Shaping a helical minibinder to a DUF4326 domain

A protein surface rich in charged and polar groups poses a difficult chemical problem. Those groups are already well served by water, and a binder has to replace the hydrogen bonds it displaces while finding enough nonpolar surface to make association worthwhile. The target here, a DUF4326 domain-containing protein from Gammaproteobacteria, carried many such groups, interspersed with glycines and aromatic residues. All structures and binding effects described here were predicted by computation, and none was measured.

The target sequence, which may be one domain of the protein, was: MTLVVNKDKGDKFDVYIGRGTIWGNPYQIGVDGDRDEVIRKFKYDFDKGFLKPFDNIEKNALSLKGKIIACHCKPYACHGDVIADYINSLDDGE

The starting design, a helical minibinder of 91 residues, was: MNLPEEVLRLLRKYRDRFEELVKKGASPEEVLRLAKEMDREQEQIDVDSPDYAEFVNAYHKKENDAYHNGGLKAEEVYEFLKKFIELSENQ

Predicted starting complex, target first:
Amino acid sequence: MTLVVNKDKGDKFDVYIGRGTIWGNPYQIGVDGDRDEVIRKFKYDFDKGFLKPFDNIEKNALSLKGKIIACHCKPYACHGDVIADYINSLDDGE
Amino acid sequence: MNLPEEVLRLLRKYRDRFEELVKKGASPEEVLRLAKEMDREQEQIDVDSPDYAEFVNAYHKKENDAYHNGGLKAEEVYEFLKKFIELSENQ
């Protein structure tokens, strides 16, 4: 099961998903909306396959399966939740 | 390695600042504060570069590993930044 942690809390993690990586949220709080709004925008693009990981989603999703992924936001909502929900939904697939 | 110039400017700035902390024997708290300052500035750079993504992943992983292995050392960050700068400066 893929889990999201806050890097700033010092939790151990496997993969950073912040800006600069292929998993980064291209929408910036304060520029593109508040926290909820930028996450909704990220989710829309993610669900449509518009983001960089979808250049090779099979490989990129596999790289996160069962990993601890790190953001700067938890316990507040973050784009990592969208990513983790997607990866974890694949385990239920056929 | 071919880091974008904006990224190289960031790395050079913090390479020099971490070198200062090495020379003065800065406290662990000072080192952590500077590292968090660098994190915030790094996250403002949204360039599409595989080499930048490689640097970002390696840096944050190294920082996290250090927190769990006796704390972040200024010397280690200095050498890490210096390495990436050198790999990219091919002139």

The starting design could not be placed on the target with confidence. Every mutation below was made in the binder, and each mutant was compared with its parent, the best design up to that point.

The first mutant, A53S/K61L/K62F, altered the third helix, where none of the original residues had a known partner. Predicted binding was about the same, and the placement stayed uncertain. Trading lysines for hydrophobic side chains, together with a new hydroxyl, did not define an interface.

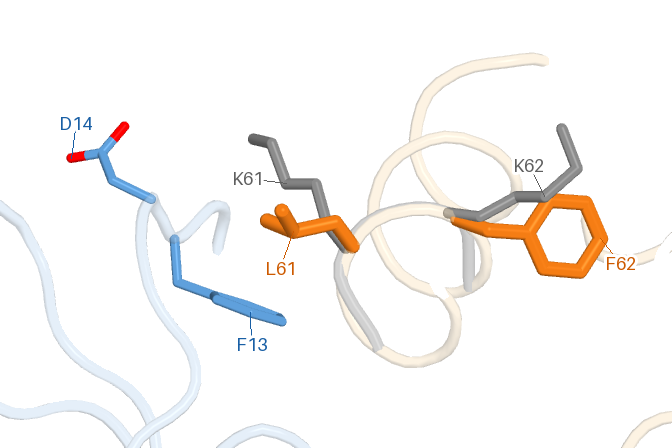
Binder mutations K61L/K62F are shown with target F13 and D14, with old side chains gray, new ones orange and target residues blue. Each close-up shows one of several predicted models, with close polar atoms joined by dashes; the discussion ignores those that don't recur across predictions.

E43H replaced a glutamate of the second helix, also without assigned contacts, with a mostly neutral ring. This mutant was predicted to bind worse. It had no reliable position on the target, so the loss could not be traced to any interaction.

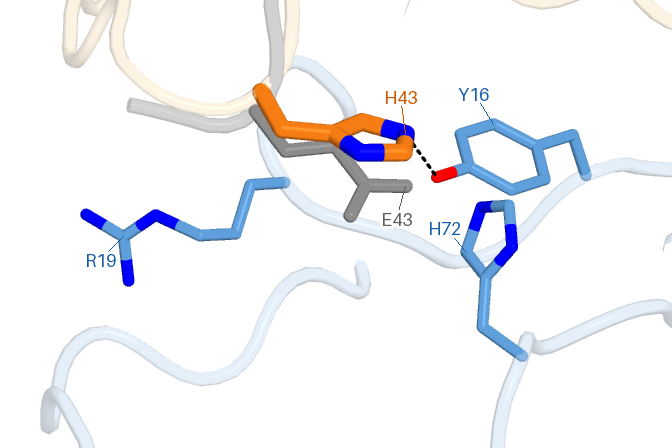
E43H is shown with target Y16, R19 and H72.

D48H/N64H put histidines in the loop after the second helix and in the third helix, at sites whose partners were unknown. Predicted binding was weaker. The complex remained ill defined, and the cost could have come from either ring or from the lost negative charge.

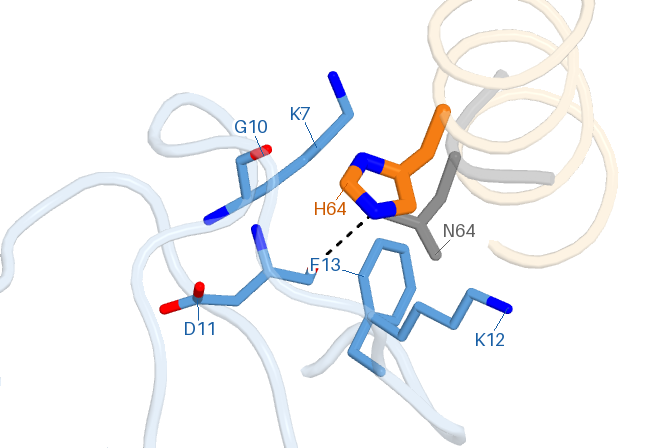
N64H is shown with target K7, G10, D11, K12 and F13.

In Q42D/E63V, a glutamine of the second helix and a glutamate of the third were replaced, neither with established contacts. The pair was expected to reduce affinity. No trustworthy interface emerged, although aspartate and valine both favor helices less than the residues they replaced, which may have contributed.

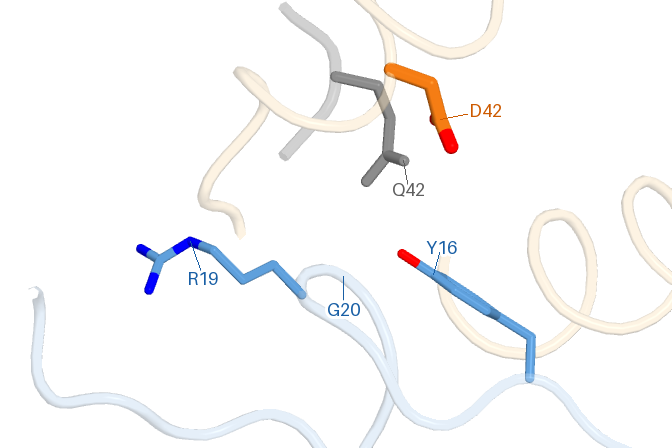
Q42D is shown with target Y16, R19 and G20.

V56I/N57M/K61R enlarged side chains along the third helix, whose relation to the target was still unknown. The result was weaker predicted binding. With the pose unresolved, the effects of added bulk and of the lost amide could not be separated.

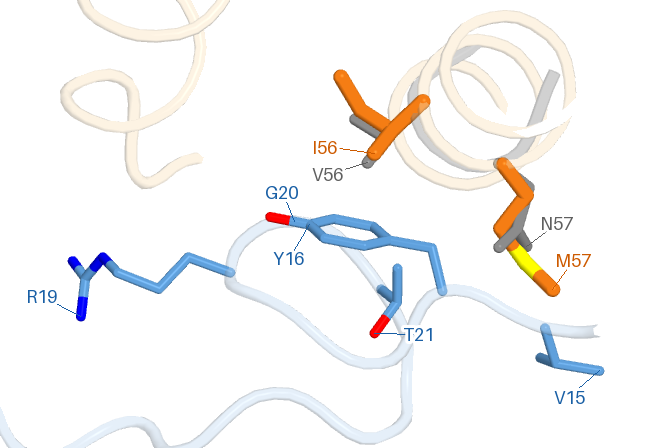
V56I/N57M is shown with target V15, Y16, R19, G20 and T21.

A53M/H60Y exchanged an alanine and a histidine on the same helix, both without identified partners, for larger residues. This mutant was predicted to bind worse than the parent. Extra hydrophobic and aromatic surface brought no definite docking, and no contacts were available to explain the decline.

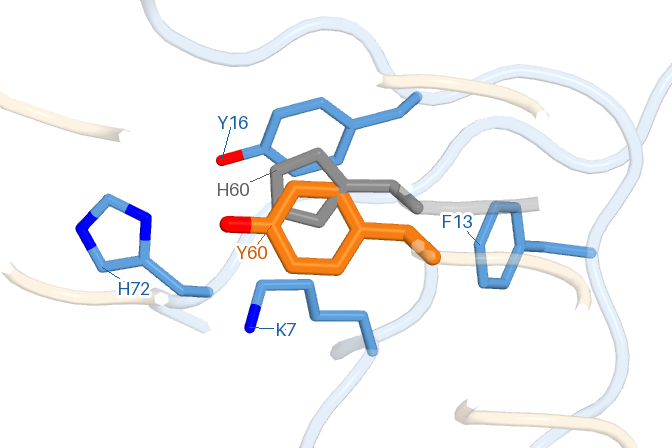
H60Y is shown with target K7, F13, Y16 and H72.

K61D reversed the charge of a lysine that had no assigned contact. Predicted binding was essentially unchanged. The aspartate only grazed target D14, and so slight an encounter between acids would offer little to hold the proteins together.

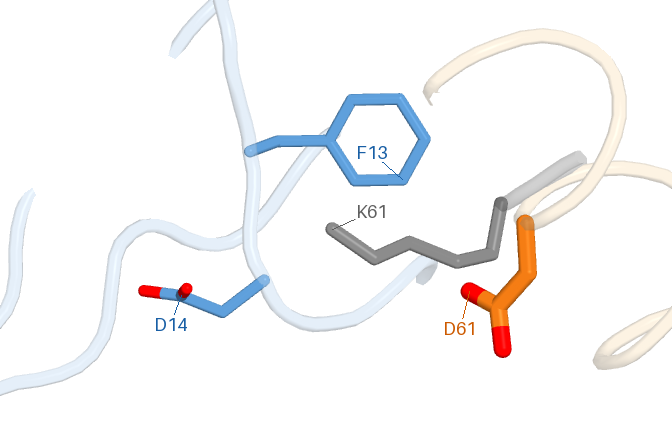
K61D is shown with target F13 and D14.

E43R made the opposite reversal on the second helix, at the glutamate whose partners remained unknown. It was expected to reduce affinity. The arginine could not be located reliably against the target, leaving the cause open.

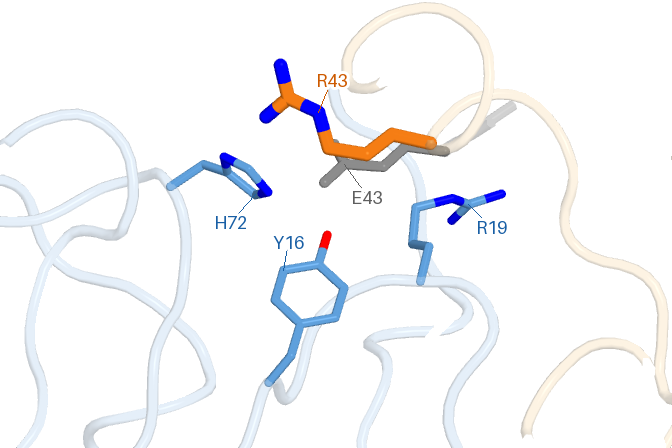
E43R is shown with target Y16, R19 and H72.

Q42M/Q44L replaced the glutamines flanking that position, neither tied to any target residue, with nonpolar side chains. Predicted binding was weaker, and the binder still lacked a settled orientation. A lost amide hydrogen bond was one possibility, but there was no structural evidence for it.

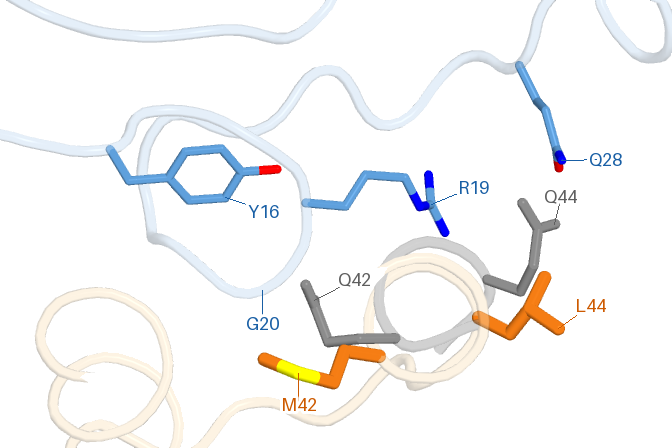
Q42M/Q44L is shown with target Y16, R19, G20 and Q28.

Q42N/D46E/N57L shortened an amide in the second helix, lengthened an acid in the following loop and removed an amide from the third helix. None of the old residues had known contacts. The mutant was predicted to bind worse and remained poorly placed. Every combination that altered Q42 had now lost ground, though none isolated its role.

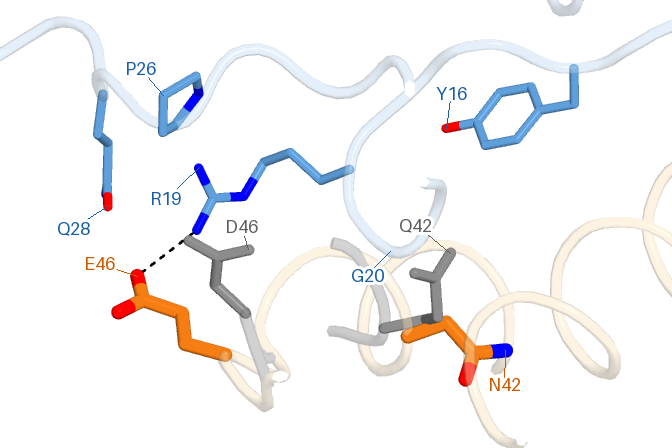
Q42N/D46E is shown with target Y16, R19, G20, P26 and Q28.

K36L removed a positive charge from the second helix, where the lysine had no established partner. The mutation was expected to reduce affinity. Leucine suits a helix well, so the loss of the charge seemed the likelier cause, although the uncertain pose could not confirm this.

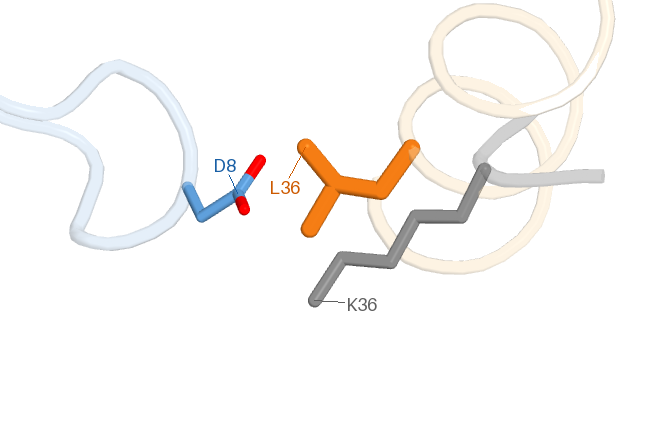
K36L is shown with target D8.

E43Y put a large aromatic side chain in place of the glutamate, which still had no defined contacts. Predicted binding hardly moved. The placement was again unreliable, and nothing showed why tyrosine was tolerated where histidine and arginine had been costly.

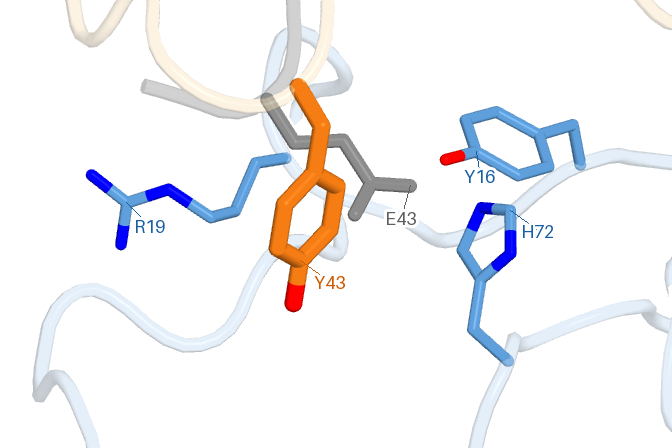
E43Y is shown with target Y16, R19 and H72.

E63D shortened an acid on the third helix whose partner was unknown. The mutant was predicted to bind about as well as the parent. No dependable interface appeared, but keeping the negative charge may have made the exchange harmless.

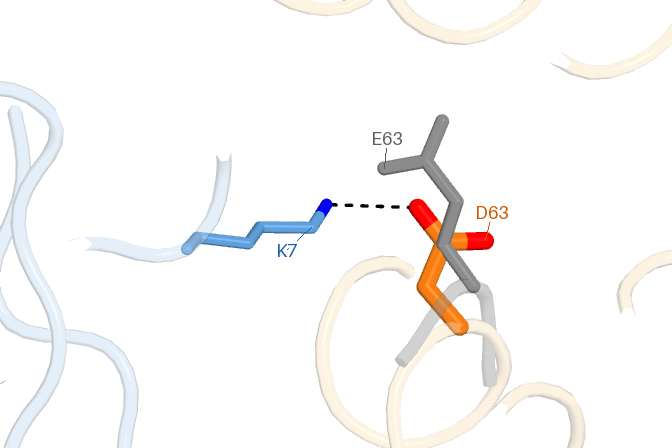
E63D is shown with target K7.

E43T substituted a small hydroxyl-bearing residue for the unassigned glutamate of the second helix. No appreciable change in affinity was predicted. The threonine formed a hydrogen bond to target R19 through its own backbone, an interaction that needs no particular side chain. The starting design therefore remained the parent.

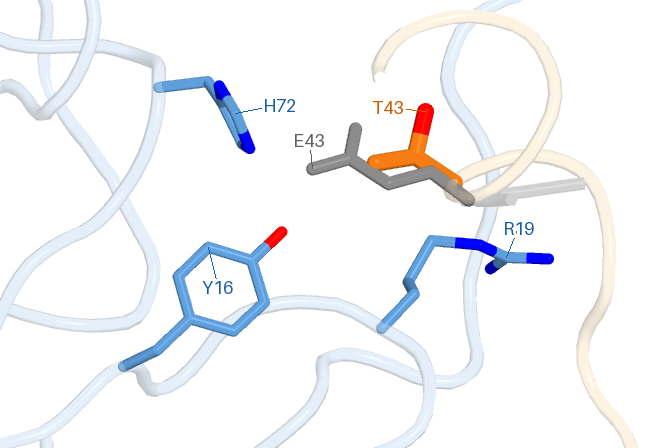
E43T is shown with target Y16, R19 and H72.

A53N/N57Q introduced one amide and lengthened another a turn away on the third helix, where neither old residue had a known contact. This mutant was predicted to bind better and became the parent. Binder N53 hydrogen-bonded to the backbone of target G20 and lay against target T21. Binder Q57 hydrogen-bonded to the backbone of target Y16 and packed against that residue and T21.

Loops often leave backbone groups unpaired, and amide side chains can satisfy them with directional hydrogen bonds, which plausibly fixed the helix in place. This reading agreed with the earlier combinations that put methionine at 53, or methionine or leucine at 57. Serine at 53 might have been too short to serve. Neither amide was tested alone, however, so the credit belonged to the pair.

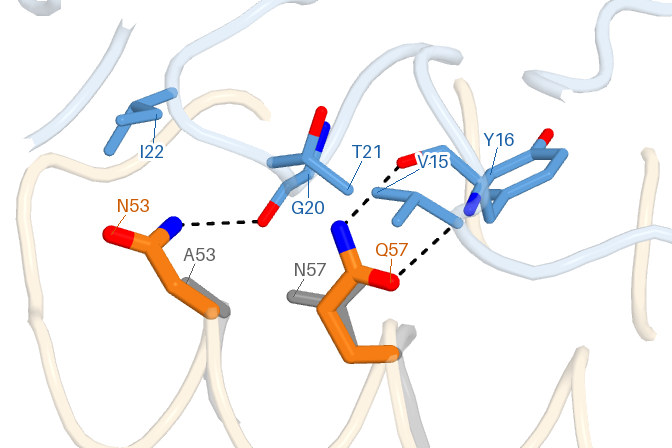
A53N/N57Q is shown with target V15, Y16, G20, T21 and I22.

K61L was then made in the new parent, in which the lysine hydrogen-bonded to the backbone of target F13. Predicted binding was stronger, and the mutation was carried forward. The leucine gave up that bond and packed against F13, while binder Q57 exchanged its contact with target T21 for one with V15. Nonpolar packing beside a phenylalanine was probably worth more than a hydrogen bond from a flexible, well-solvated lysine. The same leucine had brought no gain within A53S/K61L/K62F, perhaps because the helix was not yet anchored or because the accompanying mutations masked it.

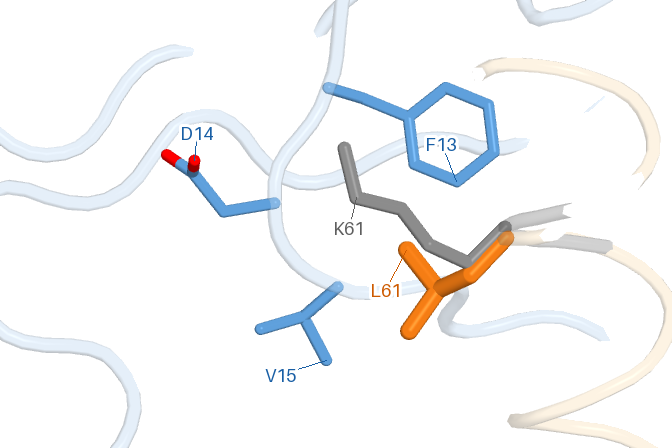
K61L is shown with target F13, D14 and V15.

D39E/E43H/Y59I altered the second and third helices together. In the parent, binder D39 formed a salt bridge with target K7, and binder Y59 had no persistent target contact. Binder E43 hydrogen-bonded to target Y16, packed against target R19 and H72, and made hydrogen bonds with R19 involving the backbone of each residue. The combination was expected to enhance affinity and became the parent.

Binder E39 kept the salt bridge but came close to the like charge of target D8. Binder H43 retained the bond to Y16 and the packing but lost the hydrogen bonds with R19, and binder D46 no longer lay against R19. I59 stayed out of steady contact. These changes did not explain the gain. Since E43H alone had weakened predicted binding in the starting design, the histidine may have depended on its new context, or the other mutations may have supplied the benefit.

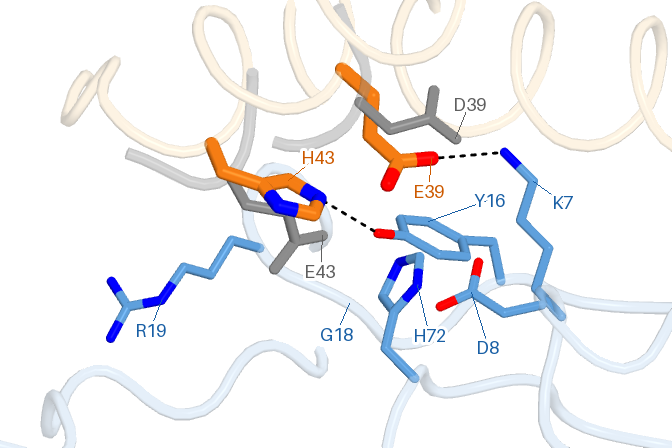
D39E/E43H is shown with target K7, D8, Y16, G18, R19 and H72.

Y14W/F84Y exchanged aromatic residues in the first and fourth helices, neither in steady contact with the target. Predicted binding stayed much the same, and the parent was kept. The new rings also made no lasting contact, which probably accounted for their lack of effect.

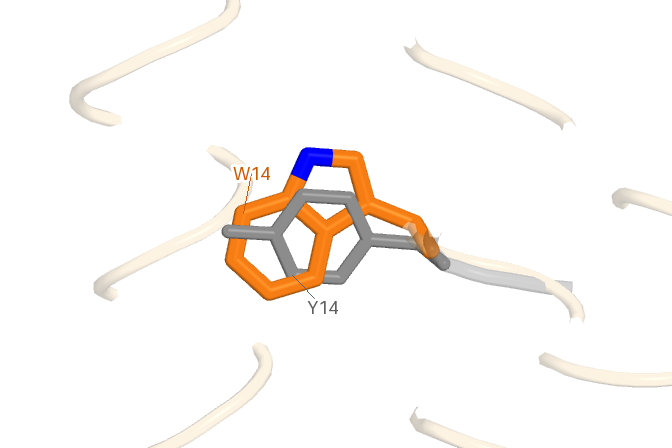
Binder Y14W is shown, with no target residue near enough to be drawn.

The best design overall thus carried D39E/E43H/A53N/N57Q/Y59I/K61L. It was predicted to bind far better than the starting design, with a confidently modelled interface.

Its sequence was: MNLPEEVLRLLRKYRDRFEELVKKGASPEEVLRLAKEMEREQHQIDVDSPDYNEFVQAIHLKENDAYHNGGLKAEEVYEFLKKFIELSENQ

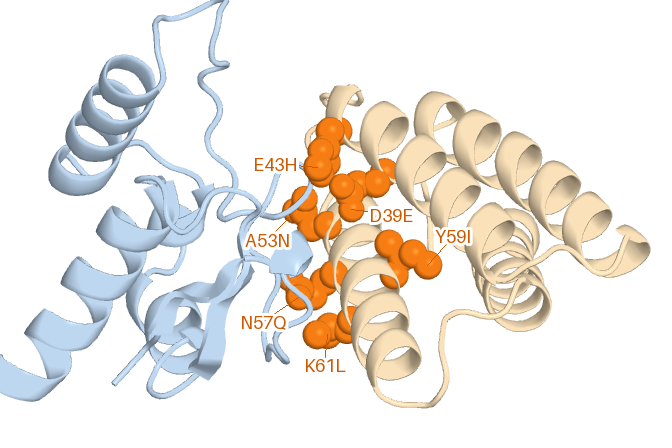
The whole final complex is shown with the target pale blue, the binder pale orange and side chains that differ from the start as orange spheres.

Taken together, the predictions favored a binder that met the target's loop backbone with polar side chains and covered the neighboring aromatic residues. The third helix did much of this, with amides at 53 and 57 bonding to the backbone of target G20 and Y16, and leucine at 61 resting on target F13 and D14. Binder Q42, N64 and H68 extended the backbone bonding to target R19, D11 and F13, and G10, respectively. Binder Y52 and V56 covered target G20, while V56, H43 and H60 surrounded target Y16. Complementary charges completed the site, as binder E39 and E63 paired with target K7, binder K36 with target D8, and binder D48 with target K52.

The predictions argued against leucine at 36 and arginine at 43. More tentatively, because the evidence came from combined mutations in a poorly placed binder, they disfavored nonpolar residues at 53, 57 and 63 and the replacements tried at 42, 48, 60 and 64. What they favored was to keep these polar partners and to add hydrophobic surface selectively, where an anchored helix could present it to target F13.